# A minibinder against a Rhizobium RHS repeat protein

The binder covered a broad surface of an RHS Repeat family protein from Rhizobium leguminosarum, made up of β-strands and the loops between them. Aromatic and aliphatic side chains lay across this surface, interspersed with arginines and lysines. The binder, 67 residues long, met it with four strands and two helices. All structures and binding effects described here were computed, with none measured at the bench.

Target sequence: MDNQYSRDLLGRIKTITGLTANDNWTYGYDDLGRLTGADNAGDNTLDETYSYSPTGNLLSRTRIGAYTYPAPTAVRPHAATQIGAKAISYDANGNMVSDGTRTLSWDASNRLSTVTQNGATVTLAYGPDGSRVKKSWAFGTTLYPDANVEIDRTTPGTDI

Starting binder sequence: GRHHGRQKVYLDPEGNLHIVDMDQPPGELRVYVLDPDNNLYEIESIRELVSRFPDEPPEVLDEVLQR

Folding the sequences together gives this model.
Amino acid sequence: MDNQYSRDLLGRIKTITGLTANDNWTYGYDDLGRLTGADNAGDNTLDETYSYSPTGNLLSRTRIGAYTYPAPTAVRPHAATQIGAKAISYDANGNMVSDGTRTLSWDASNRLSTVTQNGATVTLAYGPDGSRVKKSWAFGTTLYPDANVEIDRTTPGTDI
Amino acid sequence: GRHHGRQKVYLDPEGNLHIVDMDQPPGELRVYVLDPDNNLYEIESIRELVSRFPDEPPEVLDEVLQR
Repeated sequence: MDNQYSRDLLGRIKTITGLTANDNWTYGYDDLGRLTGADNAGDNTLDETYSYSPTGNLLSRTRIGAYTYPAPTAVRPHAATQIGAKAISYDANGNMVSDGTRTLSWDASNRLSTVTQNGATVTLAYGPDGSRVKKSWAFGTTLYPDANVEIDRTTPGTDI
Repeated sequence: GRHHGRQKVYLDPEGNLHIVDMDQPPGELRVYVLDPDNNLYEIESIRELVSRFPDEPPEVLDEVLQR
């Protein structure tokens, strides 16, 4: 399926047009170039309105709700600590370590290393150039069979 | 402190995590999506990304639609 794009005078995507109305999107921007609206021609329950603080923080998105941030004088005043109903936390490098239900860990190169939910851990391992991801589960937890067959599609299947 | 993450993580309305490589070589798109059931999807093109995840977080849309 091929989607077609139109762009405004500043090169920003204005429309996406596909084979069905559900593939058709129209986007709106403010005078600062920030996305303010997304309209789905086939399903208006997917429509979004986006609002921002004077400092450029995303304050709300229709289908998620409100975003909450630390004080402007905090270490990371642009890193949301609440997104809708989800509490978000970060490590000292500013990487997300929790979204309220999942726990994330990061390697020394600031790449996502593990995600743990409900006692099951997905491990991501990268090749020397950072182009590959290996996915594995911890033994003795819930296995997701379709996830276990998702082999690294960017390399020959030698890393599982 | 400073944030120099090679990757950024975004949350969408369905609870998917979008893991976006911010230091991608020119002409490459490296986006991984982890759904709420921990199924991992490797996204190889902008067309695939918007087709499979049409309500992308605005931060991801801004990054990928400008490429």

Each design carried one or more swaps in the binder and was compared with the incumbent, the best design up to that point.

## The binder's strands and the loop between its helices

The first design, E42P in strand 4, left predicted binding essentially unchanged. Neither glutamate nor proline kept a lasting contact with the target, although the binder's S51 picked up a hydrogen bond to target D23. The starting design remained the incumbent.

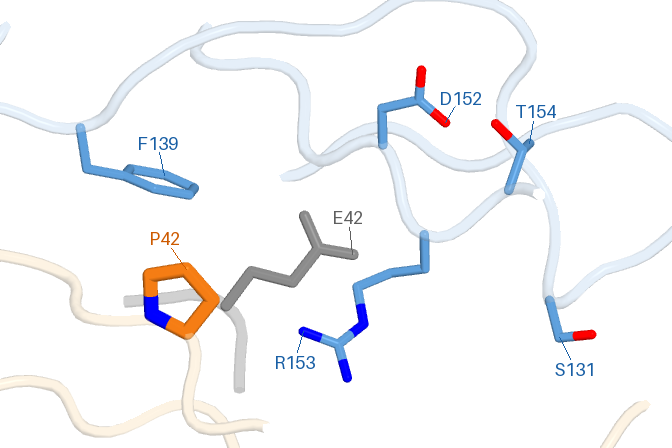
E42P near target S131, F139 and R153, with the old side chain gray, the new one orange and target residues blue. Only one of the repeated predictions is pictured each time, with dashes for its possible hydrogen bonds; the description keeps to bonds found in a majority of the models.

Combining L17Q, Y32W and P58W gave a large predicted loss, and the binder could no longer be placed reliably. Its L17 had rested against target R102, Y32 against target V133, and P58 against target Y50 and R61. Added polarity at the first site or bulk at the others may have spoiled the fit, but the effects could not be separated.

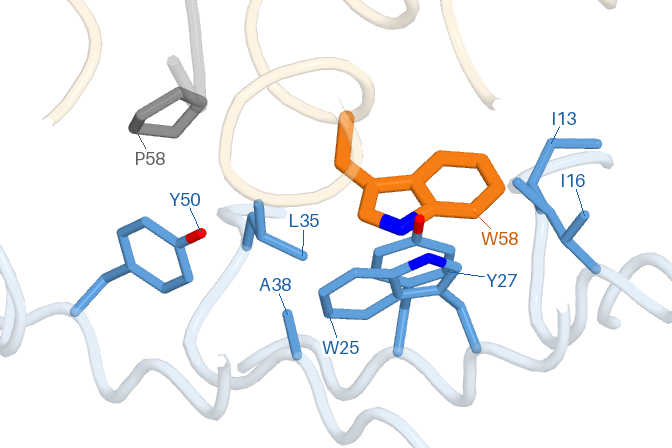
P58W laid onto the incumbent's pose, near target W25, Y27 and Y50.

D55L, in the loop between the helices, was predicted to strengthen binding. The aspartate had formed a salt bridge with target R63 and a backbone hydrogen bond to target R61, whereas leucine only grazed R61. The binder settled differently, bringing its R6 against target N110 and its L17 against target V115. Shedding a charge may have favored this arrangement despite the lost salt bridge. This design became the incumbent.

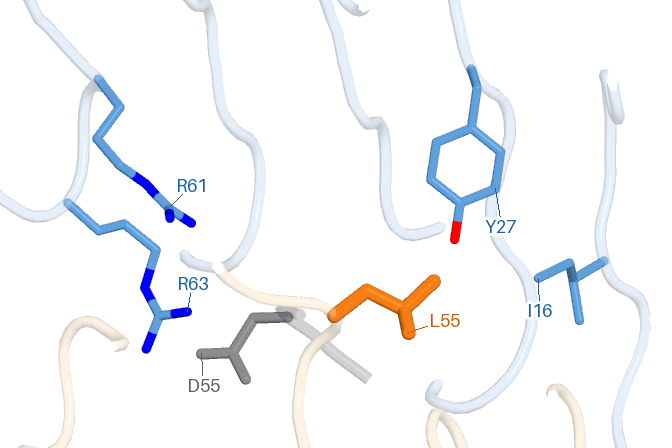
D55L beside target R61 and R63.

## The binder's sheet and helices

A design with R30E, D35G and R47L was expected to be a far weaker binder. No dependable bound structure emerged. The original contacts had been modest: binder R30 and D35 brushed target S131 and R102, respectively, and binder R47 had a backbone hydrogen bond to target Y5. Glycine may have destabilized strand 3, though no swap was isolated.

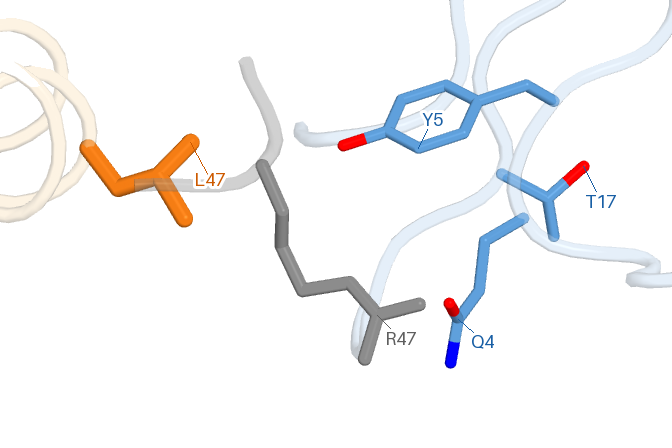
R47L superimposed on the incumbent's pose, near target Q4, Y5 and T17.

With V9W, D12W and R47H, the modelled interface deteriorated sharply. Binder V9 had nestled against target L104 and W106, but tryptophan lay against target Y90 and M96 instead. The new W12 leaned on target R61, and H47 on target D2. The binder moved, and its Q7 lost a hydrogen bond to target Y126. Crowding at position 9 was one plausible cause.

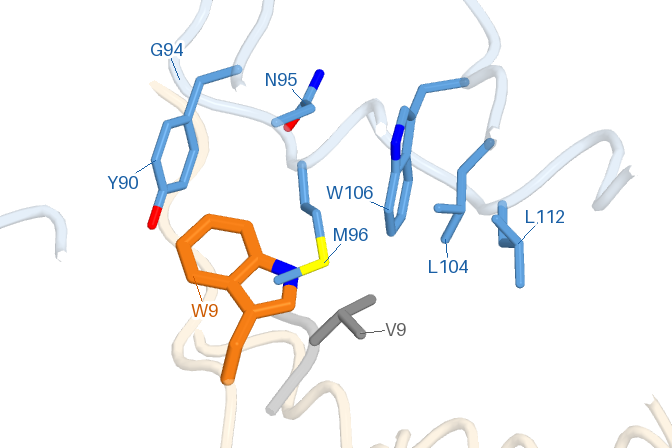
V9W among target Y90, M96, L104 and W106.

N38M, in strand 4, had a neutral predicted effect. Asparagine had touched target V122 and made a backbone hydrogen bond to target K135. Methionine gave up that bond and spread over target V115, T116, Q117 and V122, while the binder shifted and its L17 left target V115. Gains and losses apparently cancelled, and the swap was not kept.

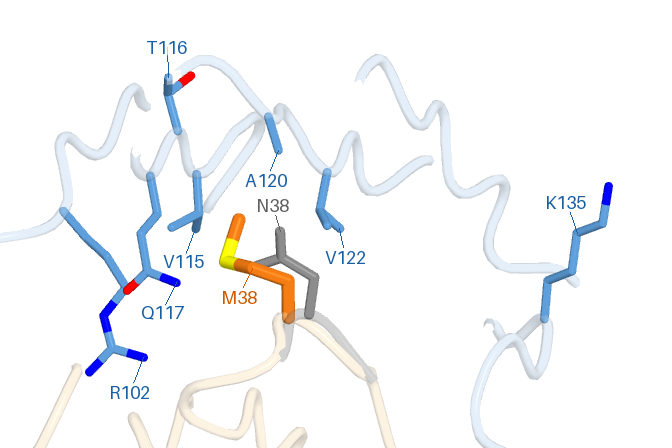
N38M next to target V115, T116, Q117 and V122.

L34R was predicted to weaken binding severely. Leucine in strand 3 had sat against target V115, and with arginine the binder's placement became uncertain. The likely reason was that a long, charged side chain suited this nonpolar patch poorly, particularly with target K135 nearby.

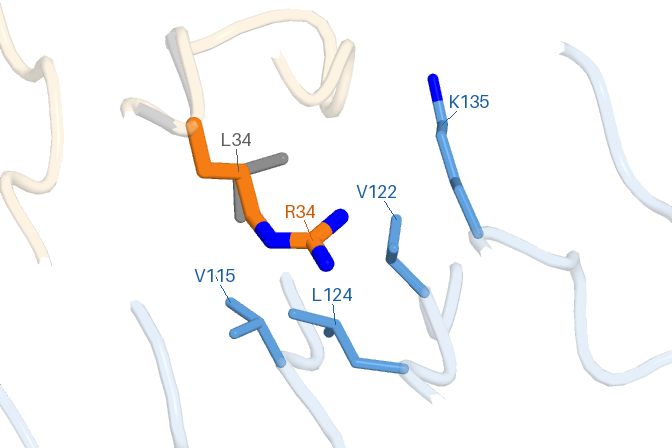
L34R overlaid on the incumbent's pose, near target V115, V122, L124 and K135.

In helix 2, L65K brought neither a predicted gain nor a loss. Leucine had contacted target I13 and Y27, with a hydrogen bond between its backbone and that of I13. Lysine still lay against I13, presumably through its hydrocarbon stem, and made a backbone hydrogen bond to target R7 instead. Leucine was retained.

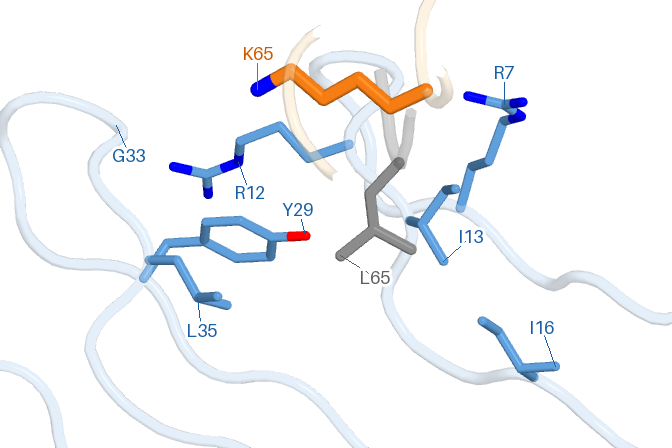
L65K beside target R7 and I13.

The R30L design was expected to bind about as well as the incumbent. Arginine had only skimmed target S131, and leucine found no regular partner. As the binder adjusted, its Y32 reached target L124, while its R6 and L17 left target N110 and V115. Position 30 seemed peripheral, and the swap was dropped.

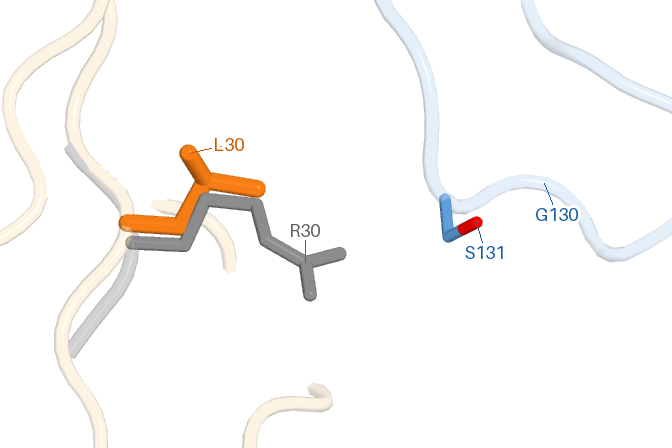
R30L near target G130 and S131.

Reversing a charge in helix 1 with R47E also made little predicted difference. The backbone hydrogen bond to target Y5 gave way to faint contact with target N3 and Y5, and binder V50 slipped off target W25. The positive charge at position 47 appeared dispensable, and the incumbent stood.

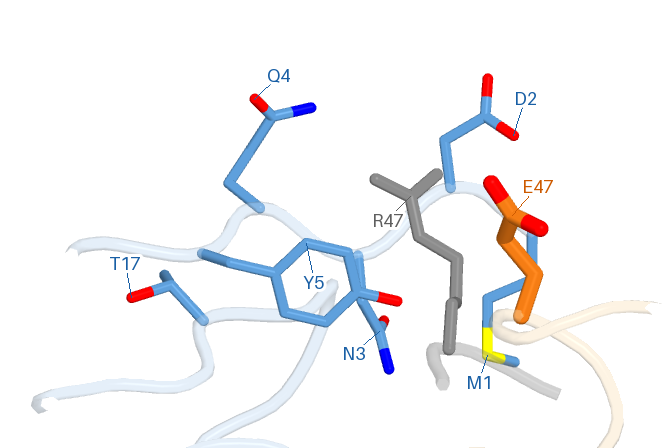
R47E near target N3, Q4 and Y5.

## Around the target's lysine and arginines

G15D, in strand 2, produced a predicted gain. Glycine had offered a backbone hydrogen bond to target R102. Aspartate preserved it and added a salt bridge to target K86, so an acid probably complemented this basic spot. Binder L11 lost touch with K86, but binder Q7 settled against target Y126, and binder D35 and P36 gained backbone hydrogen bonds to target Q117 and N118. The new incumbent carried D55L and G15D.

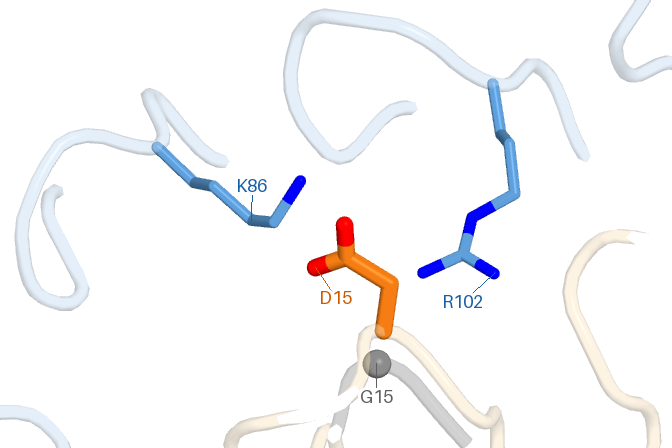
G15D with target K86 and R102.

The modelled interface was no better or worse for D62A in helix 2. Aspartate had rested on target L35, which the shorter alanine scarcely reached, and binder H4 and R6 lost contacts elsewhere. The carboxylate apparently contributed little, but the swap offered no reason to keep it.

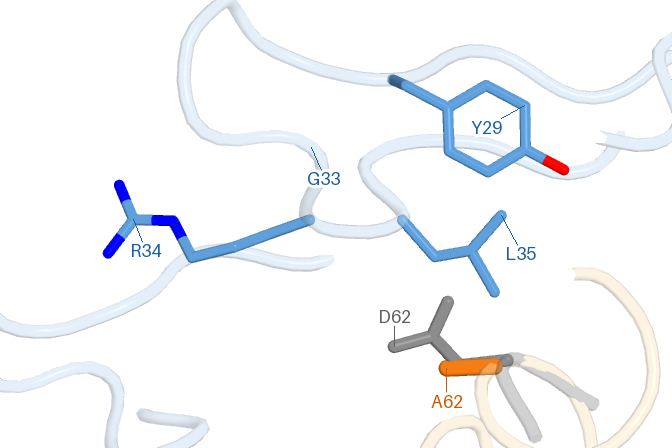
D62A near target G33, R34 and L35.

L55N left predicted binding level, and leucine stayed. In this incumbent, leucine lay against target L46 and R63. Asparagine kept the backbone hydrogen bond to target R61 and added hydrogen bonds to target E48, R63 and the backbone of L46. Since both neutral residues served, the earlier gain probably came from removing aspartate's charge near target E48 more than from leucine's hydrophobicity.

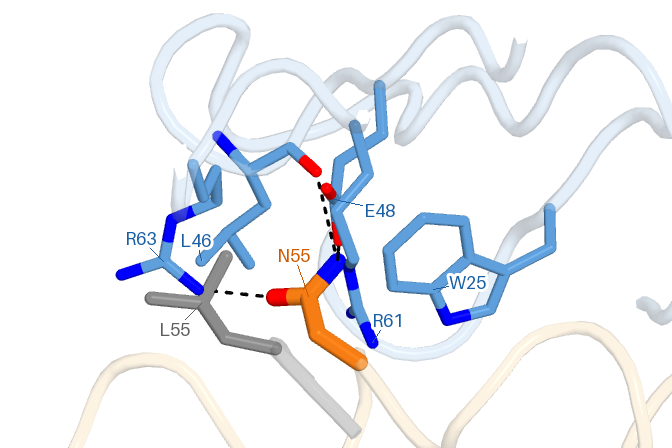
L55N among target L46, E48, R61 and R63.

## The target's valine patch and the ends of the interface

Shortening a side chain with L34V had no appreciable predicted effect and was not adopted. Valine still met target V115, and binder L17 and Y32 gained contacts with target L104 and Y126 while others lapsed near the binder's N-terminus. Unlike arginine, valine preserved the nonpolar character that this patch seemed to need.

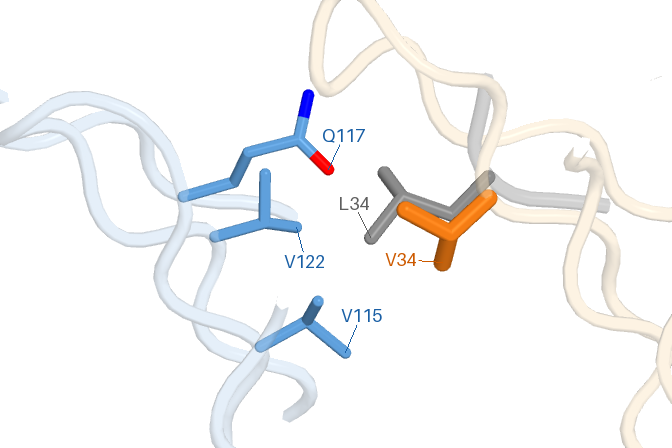
L34V beside target V115, Q117 and V122.

For Y32N, P36D and L65K together, the predicted effect was negative. Binder N32 still touched target V133 but lacked tyrosine's hydrogen bond to its backbone, and binder D36 lost proline's backbone bond to target N118. Binder K65 left target I13 and Y27 for target R12 and the backbone of G33. L65K alone had been neutral in the previous incumbent, which cast more suspicion on the other swaps without settling the matter.

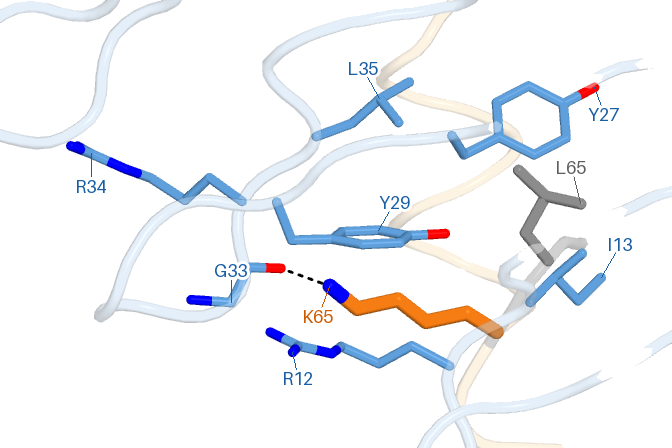
L65K near target R12, I13, Y27 and G33.

S51Q, in helix 1, was predicted to leave binding much as it was. Serine had grazed target D23, and the longer glutamine brushed target N3 as well without engaging either firmly. Serine was kept at this marginal site.

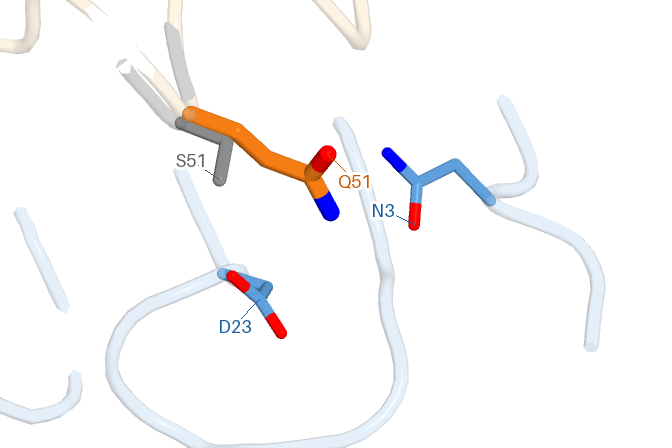
S51Q near target N3 and D23.

A large predicted loss followed L34K, E42F and E59Q. Lysine still touched target V115, but the binder shifted and its N-terminal region lost several contacts. Phenylalanine removed the salt bridge that binder E42 made with target R132 in this incumbent, and binder Q59 lost a faint contact with target L58 and Y67. Given the L34R result, positive charge at position 34 was the leading suspect, though the other swaps may have contributed.

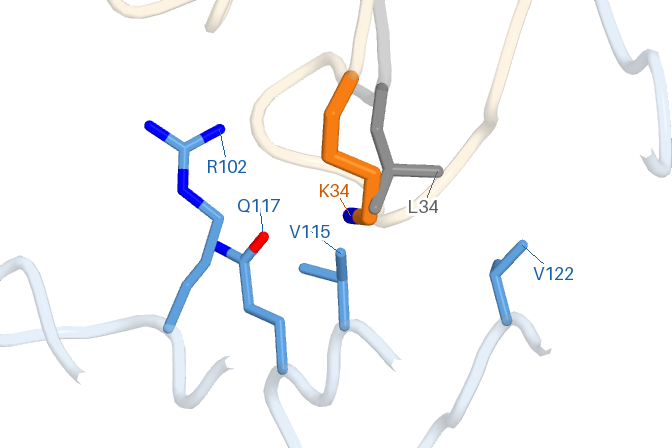
L34K near target R102, V115, Q117 and V122.

The modelled interface improved with N38M, E56P and D62Q. Methionine traded asparagine's hydrogen bond to target Q117 for wider contact with target V115, Q117, V122 and W137, this time keeping the backbone bond to target K135. Proline preserved the backbone bond to target R61 and may have stiffened the binder's loop. Glutamine stayed against target L35 and added a hydrogen bond to its backbone. N38M alone had been neutral in an earlier incumbent, so the gain could be credited only to the combination. All three swaps were carried forward.

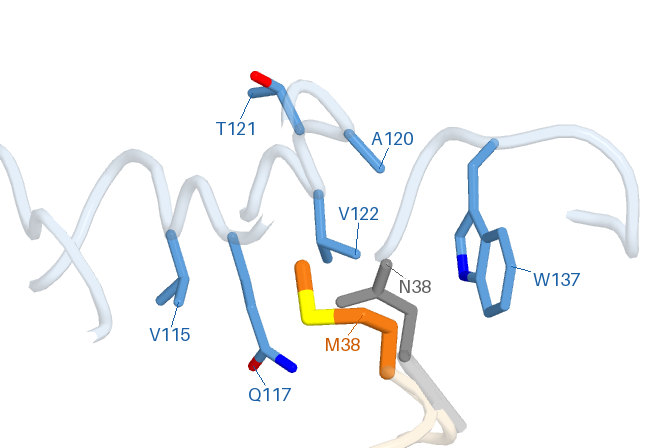
N38M among target V115, Q117, V122 and W137.

The design with M22S, Q24D and L34F was expected to match the incumbent and did not replace it. Binder loop positions 22 and 24 stayed clear of the target before and after. Phenylalanine covered target V115 and V122, while binder L17 lost contact with V115, suggesting that the larger ring mostly redistributed the packing.

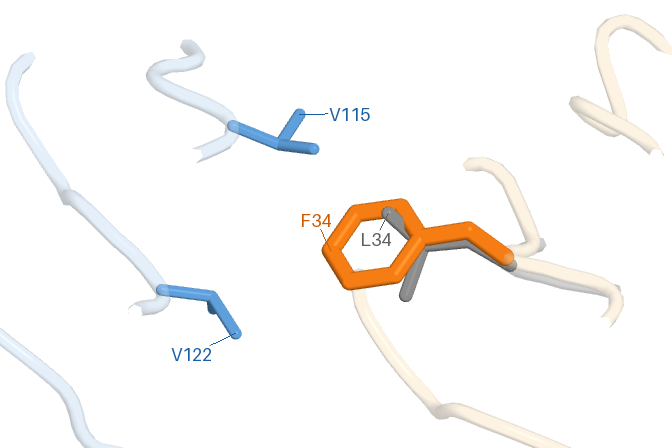
L34F against target V115 and V122.

## The complete interface

The best design overall carried G15D, N38M, D55L, E56P and D62Q. It was expected to be a far stronger binder than the starting design, and its interface was modelled with confidence.

Final binder sequence: GRHHGRQKVYLDPEDNLHIVDMDQPPGELRVYVLDPDMNLYEIESIRELVSRFPLPPPEVLQEVLQR

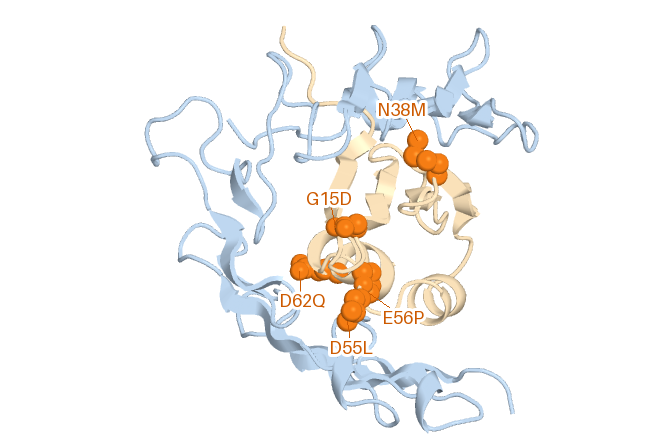
The final complex, with the target pale blue, the binder pale orange and side chains that differ from the start as orange spheres.

## What the target wants from a binder

On the binder's sheet, the predictions favored a nonpolar residue at position 34 against target V115, with leucine, valine and phenylalanine all accommodated. They also favored aspartate at position 15, paired with target K86. Binder V9 against target M96, L104 and W106, L17 against target R102 and V115, and Y32 against target V133 looked worth preserving, although they were changed only in combinations. Binder Q7, never varied, supplied hydrogen bonds to target L112 and Y126.

On the helical side, the predictions favored an uncharged residue at binder position 55, either leucine or asparagine, beside target E48 and R63. Binder P56 and Q62 were favored as a set with M38 in the sheet. Binder P58, L61 and L65 covered the nonpolar stretch formed by target Y50, Y27, L35 and I13, where position 65 also tolerated lysine.

The clearest thing to avoid was positive charge at binder position 34, followed by aspartate at 55. Tryptophan at 9, 12, 32 or 58 and glycine at 35 appeared only in combinations with large predicted losses and remained suspect. The swaps tried at binder positions 22, 24, 30, 42, 47 and 51 offered no predicted gain.